# A nanobody against a bacterial response regulatory domain

The target is a response regulatory domain-containing protein from the candidate phyla of bacteria, possibly a single domain of it: MDILIVDDEAVLAAMVLMMLNGRGYHASVAGDGRRAAEMIKMDPPDLVISDLAMPTMDGLQLLEWLRNHRSLDKVKFMIMTGKQNVLGPLKRHSIEADDSIAKPFTEEQLLAKVIKLIGHPAKKE

The starting nanobody (VHH) is: DVQLQESGGGLVQAGGSLRLSCAASGSVLSFFSMGWWRQAPGKEREFVARIWFDGSTKLADSVKGRFTISIDSAENTLALQMNRLKPEDTAVYYCFAYDSGQYWGQGTQVTVSS

Predicted complex (target, then binder):
């Protein structure tokens, strides 16, 4: 898979999945951080897009776990956020995501960030 | 409701060893991660060690090579083996667990005399 979407909100996850698959990426969804970690170990994606929900810290816990695995160093990590100050806790842990995207976002905003991180989808004509 | 209880703290001379244990009211295997943090007088709480559900671990640079974190599934405990202790390791040590929320023990005092 190219992209793993980690979000417990099924409607948003489905929308992001459809945006990415409609543009030629191979995206999948995980509903929580533990399931996401299992999927990443079995089939490492190029990019993880993870919600950072309050009161849970699943996105930060997943990112910290990911950065602790050297075999997964190439996996990019982007945070989906509804608030401006979500990156503060990441700096406290000396762990940084590769990018973030503020909700709500357009398909064009999402694709611009995905292309920046992992390039265009590998489509053949 | 998850309860965490530390044990094994005490007074030890520099160069000595201690083993801390953390008992959980639920299964230690059910957490996404568990770990140890410590707080010395007048300092902020700092990370010591973490173990994730898949057995992977991380230790703070200041304790690498001296401390080992492990889960004993038979005893249902998290352990911290502390070797070659230094006076700067003196602190209250807190057990930590995470799944969808954060859980902390009440702490156990470790004092390393020179």
């Amino acid at each position: 898979m190219d992209i793993l979407i980690v979000d417990d909100e099924a409607v948003l996850a489905a929308m992001v999945l459809m945006m990415l698959n409609g543009r030629g990426y191979h995206a999948s969804v995980a509903g929580d951080g533990r399931r996401a970690a299992e999927m990443i170990k079995m089939d490492p994606p190029d990019l993880v897009i993870s919600d950072l929900a309050m009161p849970t810290m699943d996105g930060l816990q997943l990112l910290e776990w990911l950065r602790n695995h050297r075999s997964l160093d190439k996996v990019k990590f982007m945070i989906m956020t509804g608030k401006q100050n979500v990156l503060g806790p990441l700096k406290r842990h000396s762990i940084e995501a590769d990018d973030s995207i503020a909700k709500p976002f357009t398909e064009e905003q999402l694709l611009a960030k995905v292309i920046k991180l992992i390039g265009h989808p590998a489509k053949k004509e | 409701d998850v309860q965490l209880q530390e044990s094994g703290g005490g007074l030890v001379q520099a160069g000595g060893s201690l083993r801390l244990s953390c008992a959980a009211s639920g299964s230690v295997l059910s957490f996404f991660s568990m770990g140890w943090w410590r707080q010395a007088p007048g300092k902020e709480r700092e990370f010591v060690a973490r173990i994730w559900f898949d057995g992977s671990t991380k230790l703070a640079d200041s304790v690498k090579g001296r401390f080992t974190i492990s889960i004993d599934s038979a005893e249902n405990t998290l352990a911290l083996q502390m070797n070659r202790l230094k006076p700067e390791d003196t602190a209250v040590y807190y057990c930590f667990a995470y799944d969808s929320g954060q859980y902390w023990g009440q702490g156990t005092q470790v004092t390393v005399s020179s």

Residues are numbered sequentially along each chain, without an antibody numbering scheme. All structures and effects on binding come from computational prediction, not measurement.

The site spans two helical stretches of the target, around Gly33 to Lys41 and Gln61 to Asn68, together with the neighbouring loops. At the start, the binder's Phe32 in CDR1 lies against both stretches. CDR2 adds the aromatic rings of Trp52 and Phe53 and the charges of Arg50 and Asp54, while Tyr98 in CDR3 reaches the target's loop at Met57 and Asp58.

Each candidate is made from and compared with the parent, the best design so far, which is initially the starting nanobody.

## CDR1 and CDR2 along the helices

Candidate 1 combines Leu29→Phe in CDR1 with Lys58→Met in CDR2, and the predicted effect is negative. Both original side chains are peripheral: Leu29 grazes the target's Arg34, and Lys58 brushes its Glu64, Asn68 and Ile95. The candidate cannot be placed reliably on the target, and such light contacts do not explain why.

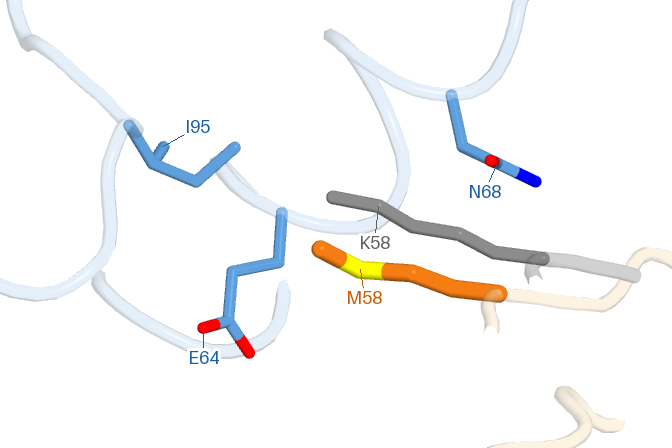
Lys58→Met near the target's Glu64, Asn68 and Ile95, with the old side chain gray, the new one orange and target residues blue. These views use one predicted model apiece and draw its polar contacts as dashes; some don't hold up in repeat predictions, and the text doesn't count them.

With Phe32→Met, Asp54→Ile and Thr57→Asn, candidate 2 is a poorer predicted binder. In the parent, Phe32 rests against the target's Gly33, Arg34, Gln61, Leu62 and Trp65. Asp54 forms a salt bridge with target Lys41 and hydrogen bonds to Trp65 and His69, while Thr57 has a backbone hydrogen bond with target Asn68. The new binding mode is uncertain, but methionine lacks the flat ring and isoleucine can make none of aspartate's polar side-chain bonds, so either could be costly.

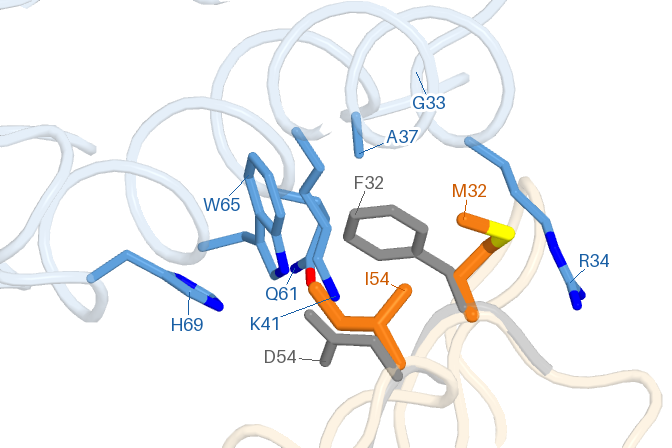
Phe32→Met and Asp54→Ile laid onto the parent's pose, with target residues including Arg34, Lys41, Trp65 and His69.

Candidate 3 carries Leu29→Phe, Phe32→Leu and Arg50→Lys, also with a negative predicted effect. No dependable arrangement emerges. Leucine offers less surface than Phe32 did. The parent's Arg50 hydrogen-bonds to the target's Gln61 and pairs with its Glu64, and lysine, though still positive, lacks the broad guanidinium group that can serve both partners.

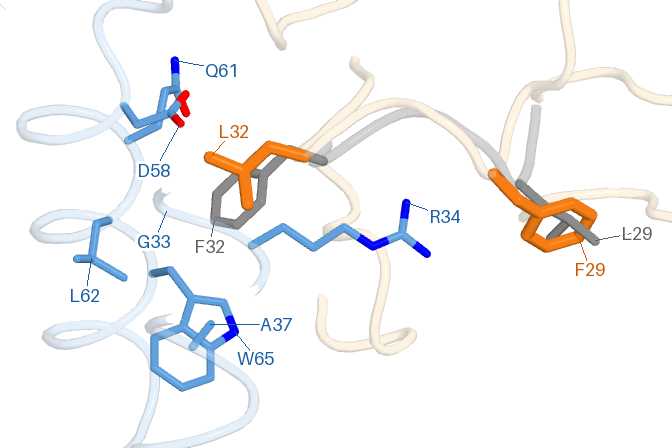
Phe32→Leu and Leu29→Phe, with target residues including Gly33, Arg34, Gln61, Leu62 and Trp65.

Phe31→Tyr, Phe32→Gln and Lys58→Asn make candidate 4 a poorer predicted binder. Its position on the target is unresolved. The binder's Phe31 only skims target Arg34, and Lys58 is similarly marginal, so the likeliest cost is exchanging the well-packed ring at 32 for a polar amide.

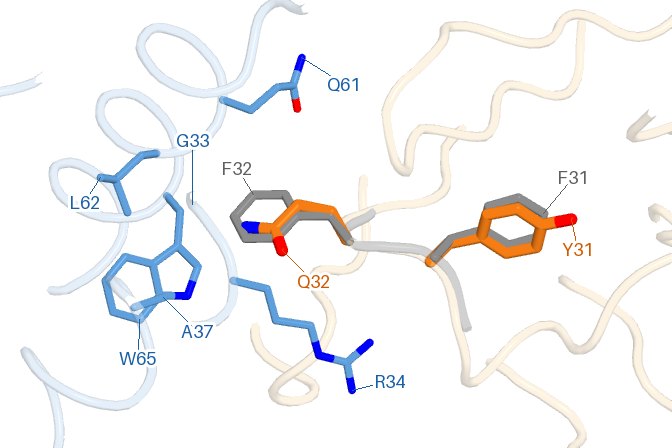
Phe32→Gln and Phe31→Tyr laid onto the parent's pose, with target residues including Arg34, Gln61, Leu62 and Trp65.

## Polar contacts of CDR2 and CDR3

Candidate 5 pairs Arg50→Lys with Tyr98→Gln, and its predicted effect is negative. The parent's Tyr98 lies against the target's Met57 and Gln61 and hydrogen-bonds to Asp58, including its backbone. Glutamine can hydrogen-bond but has no ring for packing. With no trustworthy model of the complex, that loss cannot be separated from the change at 50.

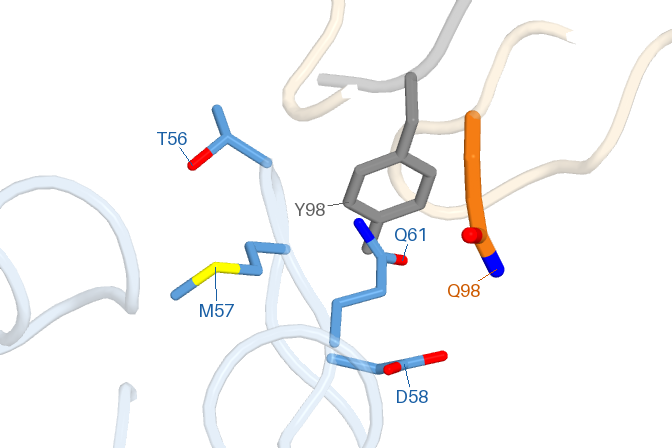
Tyr98→Gln beside the target's Thr56, Met57, Asp58 and Gln61.

Arg50→His, Asp54→Glu and Thr57→Tyr give candidate 6, a poorer predicted binder. Here too the placement is doubtful. Histidine is shorter than arginine and mostly neutral, a weak partner for target Glu64. Glutamate keeps the charge at 54 but may overreach the target's Lys41, Trp65 and His69, and tyrosine adds bulk near its Asn68.

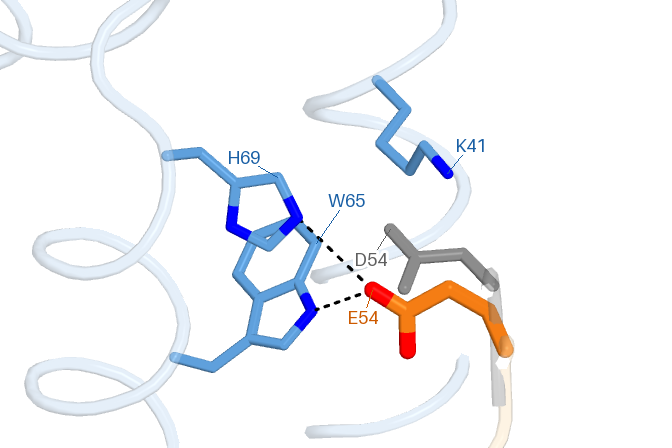
Asp54→Glu with the target's Lys41, Trp65 and His69.

## The surface around target Arg34 and Trp65

Candidate 7 carries Leu29→Ser and Phe32→Trp, and the predicted effect is strongly positive. Trp32 keeps the target contacts of phenylalanine and extends to Ala37 and Met57. Ser29, like the leucine before it, only grazes target Arg34. Elsewhere, the binder's Ser30 gains a backbone hydrogen bond with Arg34, and its Ser100 bonds backbone to backbone with target Thr56, although its Ser33 loses a hydrogen bond to target Gln61.

The larger indole ring probably fills the space between the helices more completely, which would fit the setbacks with methionine, leucine and glutamine there. A contribution from Ser29 cannot be excluded. Both edits are carried forward in the new parent.

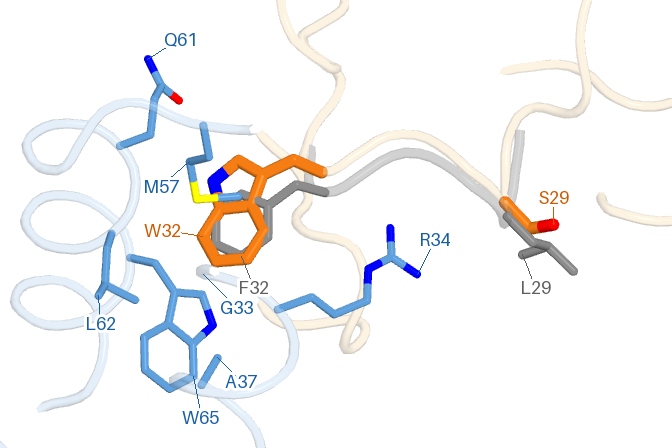
Phe32→Trp and Leu29→Ser with the target's Gly33, Arg34, Ala37, Met57, Gln61, Leu62 and Trp65.

With Phe31→Gln, Phe53→Leu and Tyr98→Ser, candidate 8 is a much poorer predicted binder. It has no reliable docked position. In this parent, Phe31 has a backbone hydrogen bond with the target's Arg34, and Phe53 covers Arg34, Ala37 and Trp65. Leucine would cover less, and serine at 98 is probably too short to replace tyrosine along the target's Met57 and Asp58.

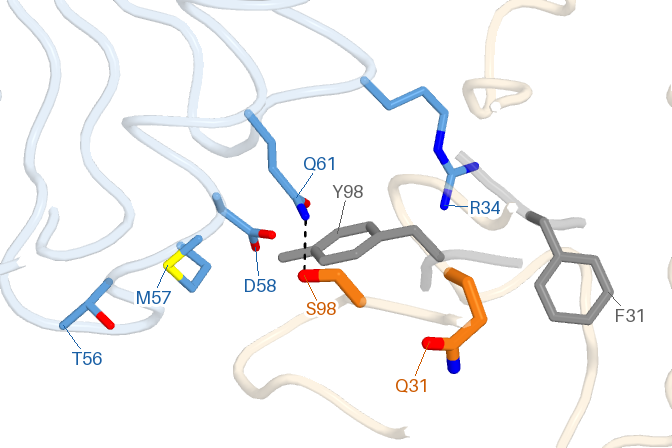
Tyr98→Ser and Phe31→Gln near the target's Arg34, Thr56, Met57, Asp58 and Gln61.

For candidate 9, Ser30→Thr with Arg50→Ser, the predicted effect is negative. Thr30 preserves the backbone hydrogen bond with target Arg34. Ser50, however, makes no lasting contact, so the bonds to the target's Gln61 and Glu64 disappear, and the binder's Asp54 also loses its bond to target His69. This points to the missing arginine as the main cost.

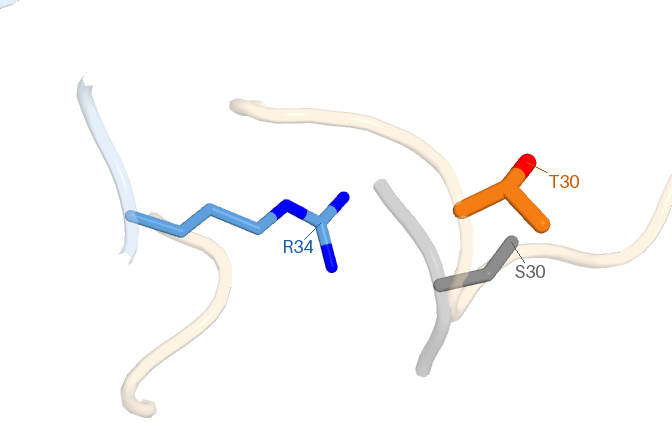
Ser30→Thr beside the target's Arg34.

Ser29→Ala and Phe53→Thr leave candidate 10 a far poorer predicted binder. Neither new residue stays in touch with the target. The nanobody shifts, and its Trp32 comes away from the target's Gly33, Gln61 and Leu62. Since Ser29 made so little contact, a plausible reading is that the Phe53 ring helps hold the orientation that seats Trp32.

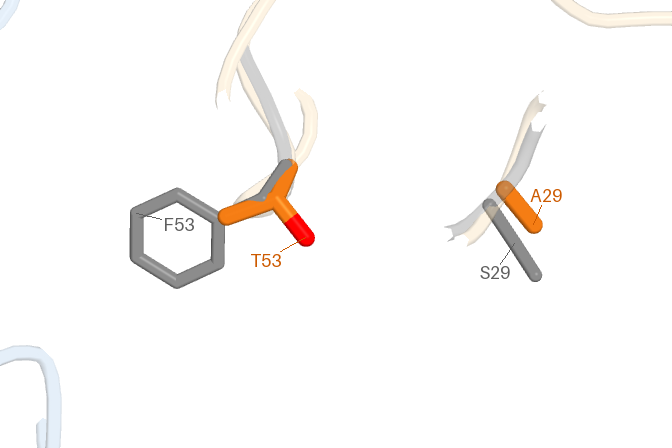
Phe53→Thr and Ser29→Ala, with the old binder laid onto the new pose and no target residue close enough to draw.

Candidate 11 combines Trp32→Phe, Trp52→Tyr and Gln102→Asp, with a strongly negative predicted effect. How it would sit is unclear. It shrinks both the ring between the helices and the one that lies against the target's Trp65 and Asn68. Gln102 has no persistent contact in the parent, so reduced aromatic packing is the more likely cause.

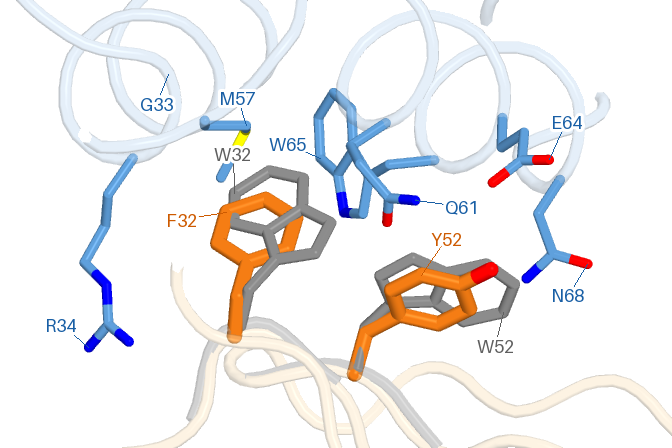
Trp32→Phe and Trp52→Tyr laid onto the parent's pose, with target residues including Arg34, Met57, Trp65 and Asn68.

## The flanks near target Asn68 and Arg92

Lys58→Leu, Gly101→Arg and Gln102→Glu make candidate 12 a better predicted binder. The contacts change little. Leu58 brushes target Asn68 as lysine did, Arg101 makes no sustained contact, and Glu102 just reaches target Arg92. Attraction between those last opposite charges may help, but the contacts do not really explain the gain, and no single edit can be credited. This candidate becomes the parent, with all three edits.

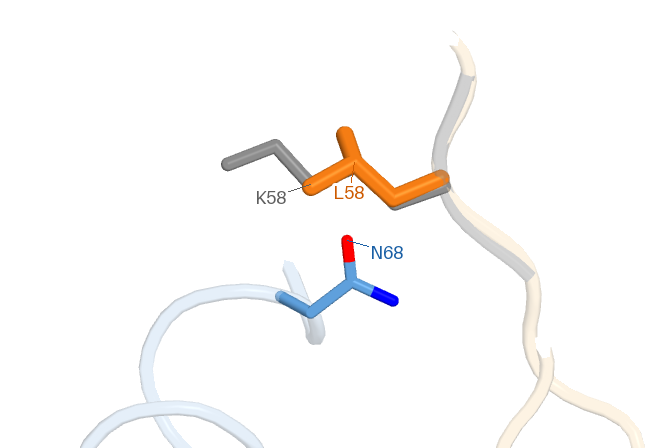
Lys58→Leu beside the target's Asn68.

Candidate 13 carries Arg50→Tyr, Ser56→Gly and Tyr98→Arg, and is a much poorer predicted binder. Tyr50 leans against target Glu64 but loses the salt bridge and the bond to Gln61. Gly56 gives up serine's faint contacts, and Arg98 touches the target's Gln61 without engaging Met57 or Asp58.

The nanobody moves, gaining a backbone hydrogen bond between its Asp99 and target Gln61. Meanwhile its Trp32, Phe53 and Thr57 lose their contacts with the target's Ala37, Trp65 and Asn68, respectively. The charge at 50 and the ring at 98 do not appear interchangeable.

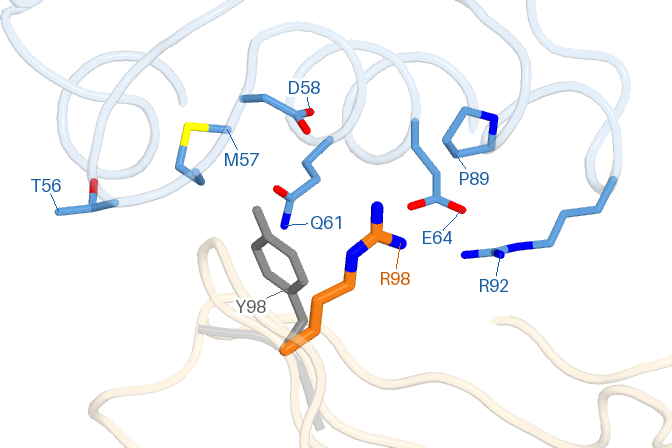
Tyr98→Arg with target residues including Met57, Asp58, Gln61, Glu64 and Arg92.

The predicted effect of Ser56→Thr and Leu58→Lys, in candidate 14, is strongly negative. Both side chains actually make more contact: Thr56 touches and hydrogen-bonds to target His69, and Lys58 presses against target Asn68. However, the backbone hydrogen bond between the binder's Thr57 and Asn68 is lost. The new contacts may pull this part of CDR2 out of alignment, though that scarcely accounts for so large a drop.

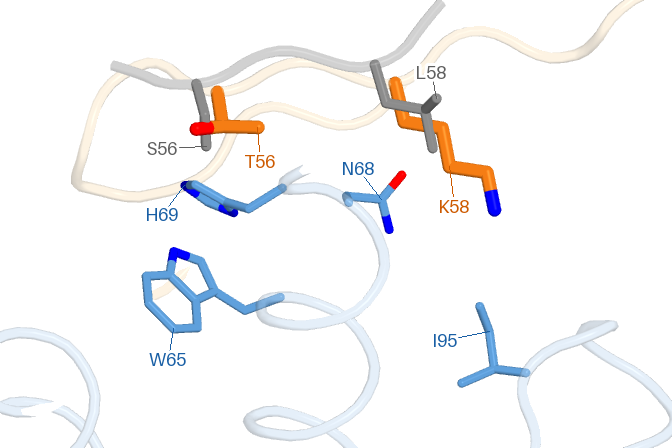
Ser56→Thr and Leu58→Lys with the target's Trp65, Asn68, His69 and Ile95.

Ser30→Glu, Trp52→Tyr and Leu58→His produce a far poorer predicted binder in candidate 15. No convincing pose is found. Glutamate changes the size and charge of a position that bonds with target Arg34, and histidine replaces a marginal leucine. Trp52→Tyr is shared with candidate 11, hinting that the target's Trp65 and Asn68 favor the larger ring, although the edit is never tested alone.

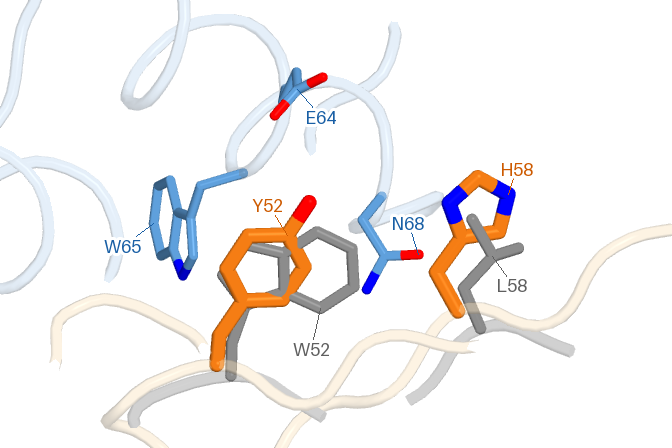
Trp52→Tyr and Leu58→His near the target's Glu64, Trp65 and Asn68.

Candidate 16 brings together Arg50→Leu, Leu58→Ile and Asp99→Asn, and the predicted effect is strongly negative. Leu50 loses the target's Gln61 and Glu64 and only grazes Arg92. Asn99 gives up aspartate's salt bridge with target Arg34 and merely brushes Thr56, while Ile58 behaves much like leucine.

The binder's Phe31 gains a backbone hydrogen bond with target Arg34, but its Trp32, Phe53 and Asp54 lose contacts with the target's Ala37, Trp65 and His69, respectively. Removing charge pairs on both sides of the site probably loosens the packing between them.

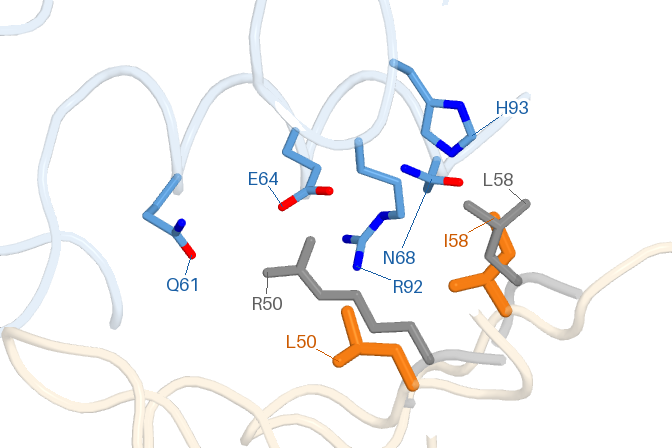
Arg50→Leu and Leu58→Ile with the target's Gln61, Glu64, Asn68, Arg92 and His93.

## The whole interface

Candidate 12 is the best design overall, differing from the start by Leu29→Ser, Phe32→Trp, Lys58→Leu, Gly101→Arg and Gln102→Glu. It is a far better predicted binder than the starting nanobody, and its modelled interface is moderately confident.

Its sequence is: DVQLQESGGGLVQAGGSLRLSCAASGSVSSFWSMGWWRQAPGKEREFVARIWFDGSTLLADSVKGRFTISIDSAENTLALQMNRLKPEDTAVYYCFAYDSREYWGQGTQVTVSS

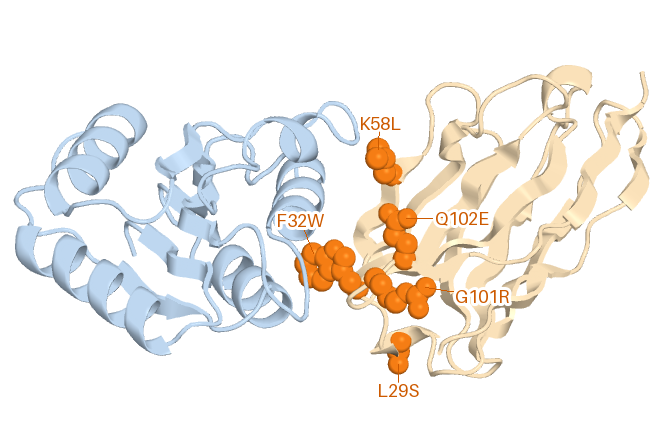
The final complex, with the target pale blue, the binder pale orange and the side chains that differ from the start as orange spheres.

Because every candidate changes several residues, the preferences at individual positions are inferences. The predictions favor an aromatic core, led by tryptophan at binder position 32, reaching from the target's Gly33 and Ala37 across to Met57, Leu62 and Trp65. Around it, the binder's Trp52 covers target Trp65 and Asn68, Phe53 covers Ala37 and Trp65, and Tyr98 combines packing against Met57 and Gln61 with a hydrogen bond to the Asp58 backbone.

They also favor matched charges around that core: binder Arg50 for the target's Glu64 and Gln61, Asp54 for its Lys41, Trp65 and His69, and Asp99 for its Arg34. Backbone hydrogen bonds link the binder's Ser30, Thr57 and Ser100 to the target's Arg34, Asn68 and Thr56, respectively. At the margins, Ser29, Leu58, Arg101 and Glu102 are worth keeping in the binder, though their individual roles are unresolved.

The predictions argue against shrinking the aromatic side chains, neutralizing the paired charges or replacing Arg50, even with lysine. They also disfavor adding contacts at the edge of CDR2 at the expense of its backbone bond with the target's Asn68.